# Nanobody recognition of a TRASH domain-containing protein

The target is a TRASH domain-containing protein from the Terrabacteria group: MGKTIALAVMAAFLAGGALAGPKDKSKPIAKLTEVTVCPMMGNKVVGQGGGTATFKNYRVHFCCSGCKPAFETLTAAEKERKIKIALKKQNKKS

The starting nanobody, numbered sequentially along its chain, is: QVQLVESGGGLVQAGGSLRLSCAASGLTLSFYATGWFRQAPGKEREFVAAIIGFSNPKYADSVKGRFTISRDNSKNTQYLQMNSLKPEDTAVYYCAASDDYDGFEEEDAYYWGQGTQVTVSS

Predicted starting complex, target first:
Amino acid sequence: MGKTIALAVMAAFLAGGALAGPKDKSKPIAKLTEVTVCPMMGNKVVGQGGGTATFKNYRVHFCCSGCKPAFETLTAAEKERKIKIALKKQNKKS
Amino acid sequence: QVQLVESGGGLVQAGGSLRLSCAASGLTLSFYATGWFRQAPGKEREFVAAIIGFSNPKYADSVKGRFTISRDNSKNTQYLQMNSLKPEDTAVYYCAASDDYDGFEEEDAYYWGQGTQVTVSS
């Protein structure tokens, strides 16, 4: 019961040889929105950078190895606000 | 919900010192651009000091060498140490934070405290 959040994450990580978990393949996902400005530092991410994380419909790219762990400590509300700013910066550069 | 609460203001003689505090809830200060602004009666609000990213703190020219901004992440609190105070430092001081980690360029992304009065008598 107390591990519902972990099960959702574990289902995403268990996709390596197993069929989809209960929710991961029941709805087609057309496309994740790529966030290519690091939400923690505001820098454009070049190359592999510091990794990625999925949050809601976003794939978030990080400029450094410390940025991903920091992002993962944020509340959901904080993550949303940071992504909004990162997307604004990303779109201005296009 | 974001809340910034300033304290430590008061009346002080010229040449004296005060330390302002700003306790935050609803955001983790170390992941934001944070700082202090002030507004004297009849004047526009002006920048005082900020911690932006991992760079050295930024200061308005009028306070350089006299004011020091710092942050205690374990208490989610930032400070403004004000030394060598002058009557022209008299103002309401506001704690500020911005969702924009690079600074205070996005006006809609600011969070403000209620302010704390600093009065410097000659």

All structures and binding outcomes here are computational predictions, and none has been measured.

## The CDR3 and CDR1 side chains

The first candidate carried E105T, at a CDR3 glutamate that had no stable contact with the target. The modelled interface deteriorated relative to the parent, here the starting nanobody. The candidate could not be placed reliably on the target, and the contacts did not explain why.

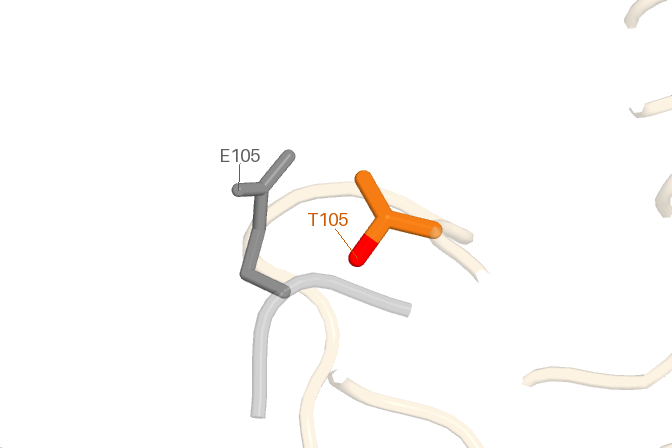
E105T is laid onto the parent's pose with the old side chain in gray and the new one in orange; target residues, blue in these close-ups, are too distant to appear. Dashes in these pictures mark polar contacts in a single prediction; the discussion ignores those that don't recur across predictions.

Y32D replaced a CDR1 tyrosine that hydrogen-bonded to target E78 and rested against K82. The mutation was predicted to be damaging, and the binding mode became uncertain. Aspartate probably lacked both the reach to donate to E78's position and the chemistry to do so, and it offered no ring for the lysine's hydrocarbon stem.

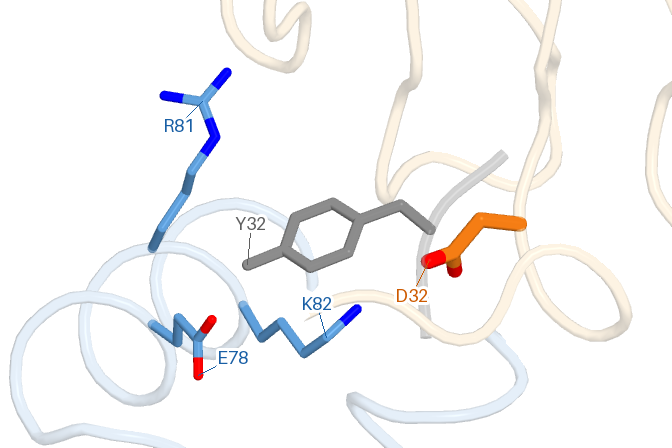
Y32D is shown with target E78, R81 and K82.

In CDR3, D99 lay against target R81 and formed a salt bridge with it. With D99Y the modelled interface deteriorated, and no dependable pose emerged. A bulky, neutral ring was presumably a poor substitute for a compact charge partner of the arginine.

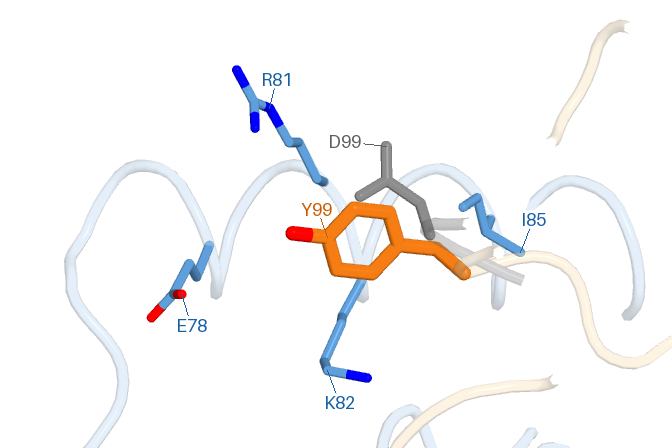
D99Y is shown with target E78, R81, K82 and I85.

Y101D altered the CDR3 residue that nestled against target M40 and M41. This was predicted to be damaging and left the nanobody's placement unresolved. Methionines offer a carboxylate little to compensate for the water it must shed, which may explain the result.

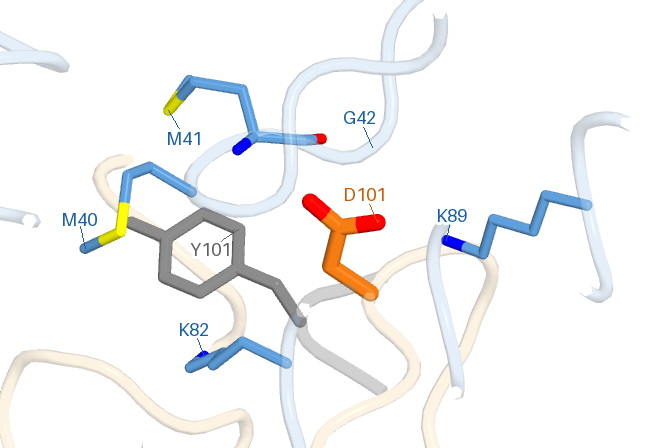
Y101D is laid onto the parent's pose beside target M40, M41, G42, K82 and K89.

The next candidate, Y111W, enlarged a CDR3 tyrosine that hydrogen-bonded to target R81. The modelled interface deteriorated, with no trustworthy arrangement of the two chains. Tryptophan is still aromatic, but it lacks the hydroxyl that can accept a hydrogen bond from arginine.

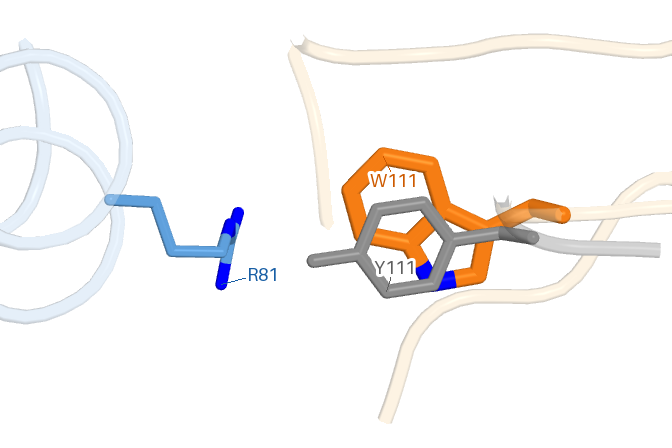
Y111W is shown with target R81.

F31 in CDR1 leaned on target M40 and A70, while its backbone hydrogen-bonded to K82. Its mutation F31H was predicted to be damaging, and the pose was no longer well defined. The smaller, more polar imidazole probably suited this nonpolar patch less well than a phenyl ring.

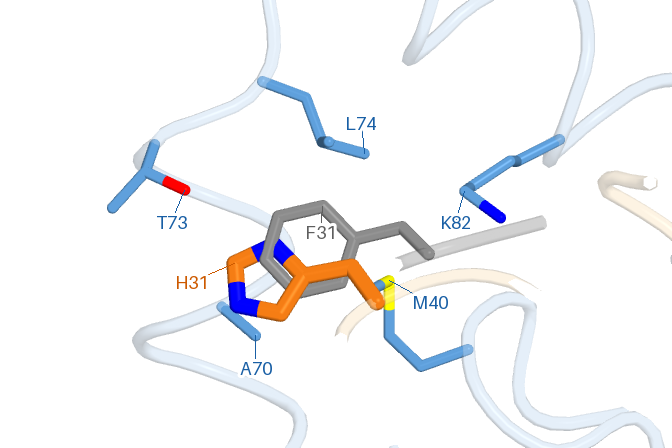
F31H is shown with target M40, A70, T73, L74 and K82.

Y101P returned to the tyrosine lying on target M40 and M41. It was predicted to be tolerated, performing about as well as the parent, and was not adopted. Proline touched both methionines too. Together with Y101D, this suggested that the position needed nonpolar surface more than aromaticity.

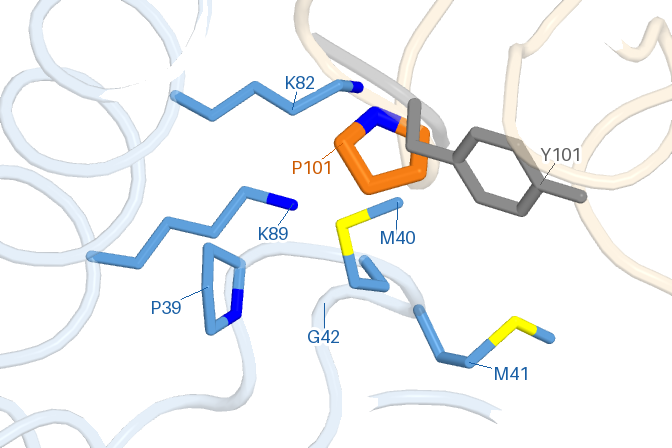
Y101P is shown with target P39, M40, M41, G42, K82 and K89.

## Loop positions beside the contact surface

G103S added a side chain at a CDR3 position with no persistent target contact. The modelled interface improved, and this candidate became the parent. S103 did not engage the target either, but contacts shifted elsewhere. Binder F31 gained target M41, and binder Y111 now lay against target E78 and hydrogen-bonded to it. Meanwhile F31 lost its backbone bond to target K82, and Y101 lost target M40. Serine permits fewer backbone conformations than glycine, so it may have steadied the loop in a useful shape.

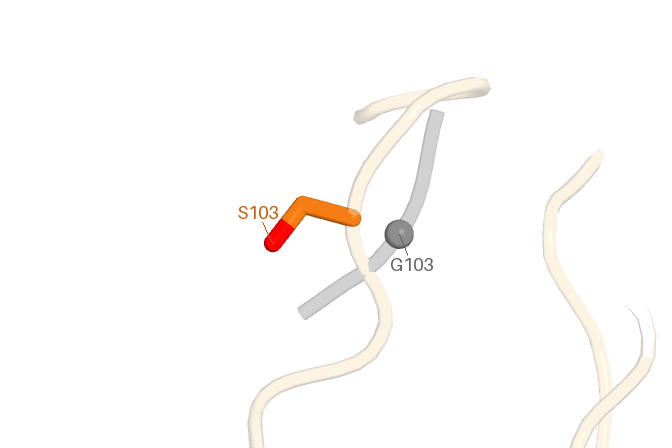
G103S is shown with no target residue near enough to draw.

S55G made the opposite exchange in CDR2, at a serine that likewise had no lasting contact. It was predicted to be damaging. G55 stayed clear of the target, and part of the earlier shift reversed: binder F31 left target M41 and regained its backbone bond to K82, while binder Y101 recovered target M40. Added flexibility may have changed how the loops settled.

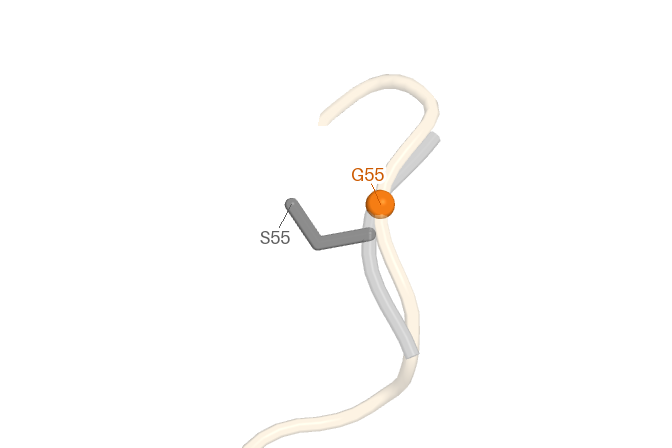
S55G is shown with no target residue within drawing range.

## The acidic stretch of CDR3

D100 sat against target I85 and formed a salt bridge with K89. With D100N the modelled interface deteriorated sharply, and no credible pose remained. Asparagine has nearly the same shape as aspartate, so the missing charge was the likely cause.

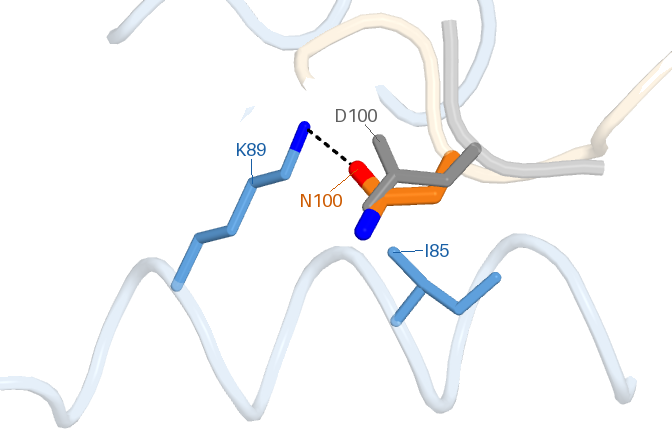
D100N is shown with target I85 and K89.

D100E kept the charge that paired with target K89 but lengthened the side chain beside I85. This was predicted to be severely damaging, again without a reliable placement. The extra methylene may have carried the carboxylate out of position. The two substitutions implied that charge and length both mattered.

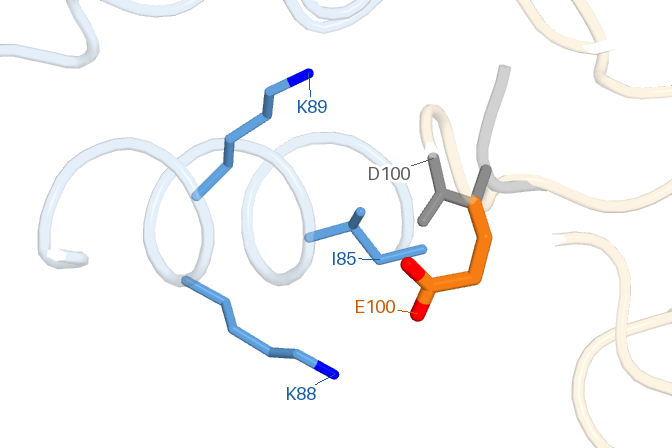
D100E is shown with target I85, K88 and K89.

E105T was then tried in the parent containing G103S, where E105 still made no steady contact. This time it was predicted to be advantageous, and it was carried forward. T105 also stayed off the target, so the contacts gave no explanation. The two backgrounds differed only at position 103, suggesting that these nearby residues acted together on loop conformation.

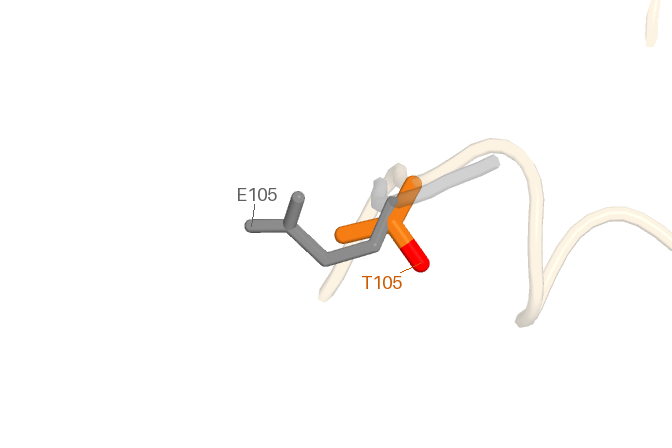
E105T is shown with no target residue close by.

## CDR2 and the charged face of the target

P57T replaced a CDR2 proline that had no regular contact with the target. The modelled interface deteriorated greatly. T57 made no stable contact of its own, but binder F31 lost target M41 and C67 while regaining its backbone bond to K82, and binder F54 lost target M41. Proline's constrained backbone had probably helped to position the neighbouring loops.

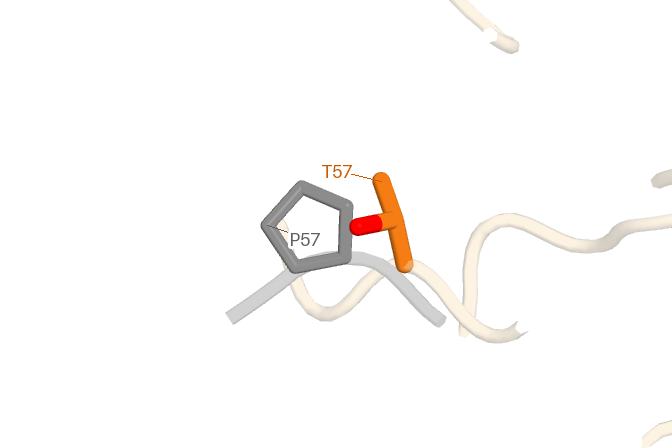
P57T is shown without target residues, none being close enough.

By now Y111 hydrogen-bonded to both target E78 and R81 and rested on E78. Y111R was predicted to be highly damaging, and the complex had no convincing pose. Arginine could in principle pair with E78, but it would repel R81. Like tryptophan, it lacked a hydroxyl able both to donate and to accept hydrogen bonds.

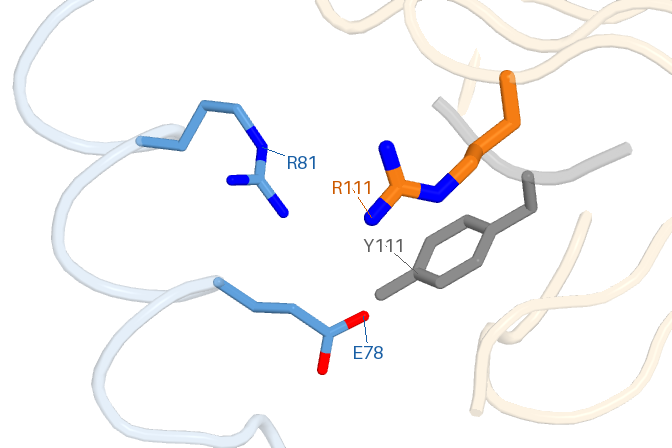
Y111R is shown with target E78 and R81.

D102W exchanged a CDR3 aspartate, salt-bridged to target K89, for a large aromatic residue. The modelled interface deteriorated. W102 hydrogen-bonded to the backbone of target M41 and lay against G42, but these new contacts apparently did not repay the lost ion pair.

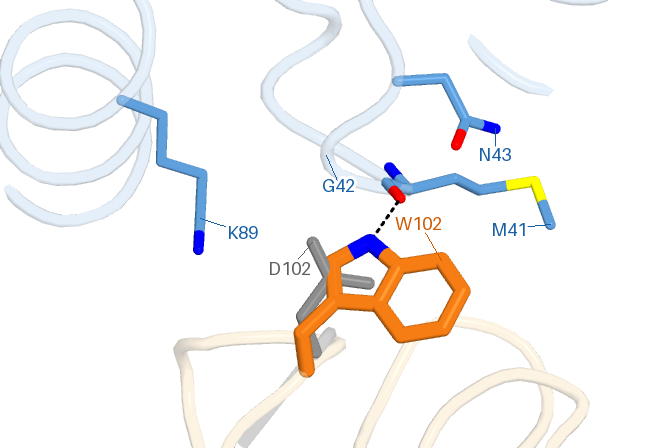
D102W is shown with target M41, G42, N43 and K89.

Y32Q revisited the CDR1 tyrosine, which now pressed against target E78 and K82 and still hydrogen-bonded to E78. The predicted damage was large, and the binding mode could not be established. Glutamine is neutral and can donate hydrogen bonds, so charge repulsion could not account for both this result and Y32D. The ring's reach and flat surface were the likelier common requirement.

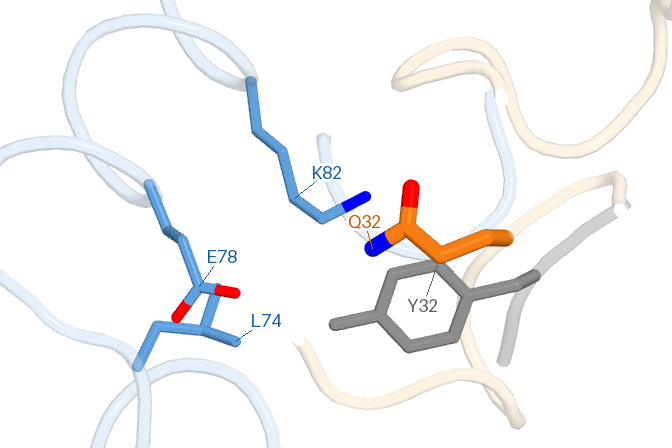
Y32Q is shown with target L74, E78 and K82.

Y110D put a negative charge where a CDR3 tyrosine had lain against target R81. The modelled interface deteriorated markedly. D110 formed no salt bridge or other steady contact, and neighbouring Y111 lost its hydrogen bond and packing with target E78, although binder F31 regained its backbone bond to K82. The ring of Y110 may have both covered the arginine and supported Y111.

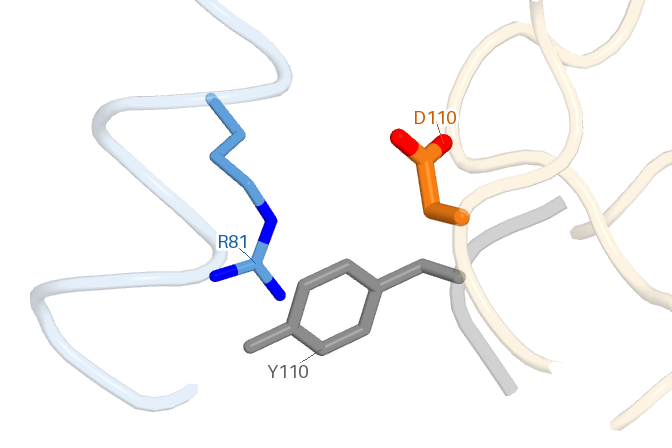
Y110D is shown with target R81.

## The rim near target M41

F54K replaced a CDR2 phenylalanine that rested on target M41. The mutation was predicted to be advantageous and joined the parent. K54 gave up that packing and only grazed target N43, so the contacts did not explain the gain. A flexible, readily solvated side chain may simply have suited this edge.

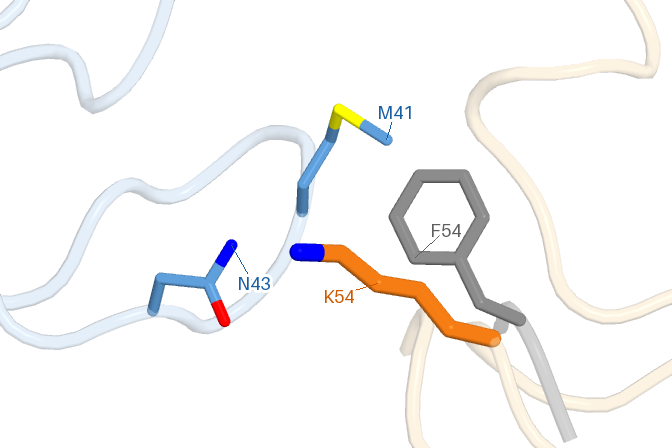
F54K is shown with target M41 and N43.

S30M lengthened a CDR1 residue that only brushed target M41. It was predicted to be tolerated, with no clear change, and the parent was retained. Binder Y110 gained a hydrogen bond to target R81, but M30 remained in only glancing contact with M41. The added nonpolar surface seemed to find little to cover.

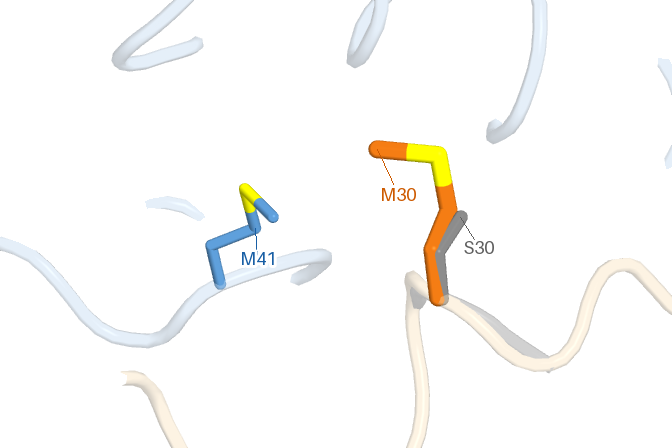
S30M is shown with target M41.

## The assembled interface

The best design carried F54K/G103S/E105T. Its modelled interface was greatly improved over the start, although the prediction was only moderately confident.

Its sequence is: QVQLVESGGGLVQAGGSLRLSCAASGLTLSFYATGWFRQAPGKEREFVAAIIGKSNPKYADSVKGRFTISRDNSKNTQYLQMNSLKPEDTAVYYCAASDDYDSFTEEDAYYWGQGTQVTVSS

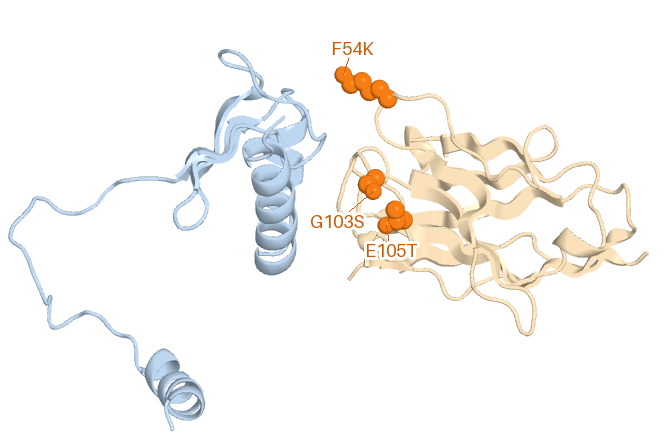
The final complex is shown with the target in pale blue, the binder in pale orange and the side chains that differ from the start as orange spheres.

On the target's nonpolar patch, the predictions favored phenylalanine at binder position 31, which in the final model covered target M40, M41, G66, C67 and A70. Position 101 needed nonpolar surface against target M40 and M41, from either tyrosine or proline. More polar replacements were disfavored at both positions.

On the charged face, they favored tyrosines at binder positions 32, 110 and 111, combining packing with hydrogen bonds around target E78, R81 and K82. They also favored aspartate at position 99 for target R81, despite the nearby like charge of E78, and at positions 100 and 102 for target K89. Position 100 accepted neither a neutral amide nor a longer acid. Trading these salt bridges for aromatic bulk, or these tyrosines for charged residues, was predicted to be damaging.

Around that core, the predictions favored lysine at binder position 54, serine at 103 and, with that serine present, threonine at 105. They also favored keeping S55 and P57. The predicted gains all came from residues that ended up with little or no target contact, probably by helping the loops present the side chains that carried the interface.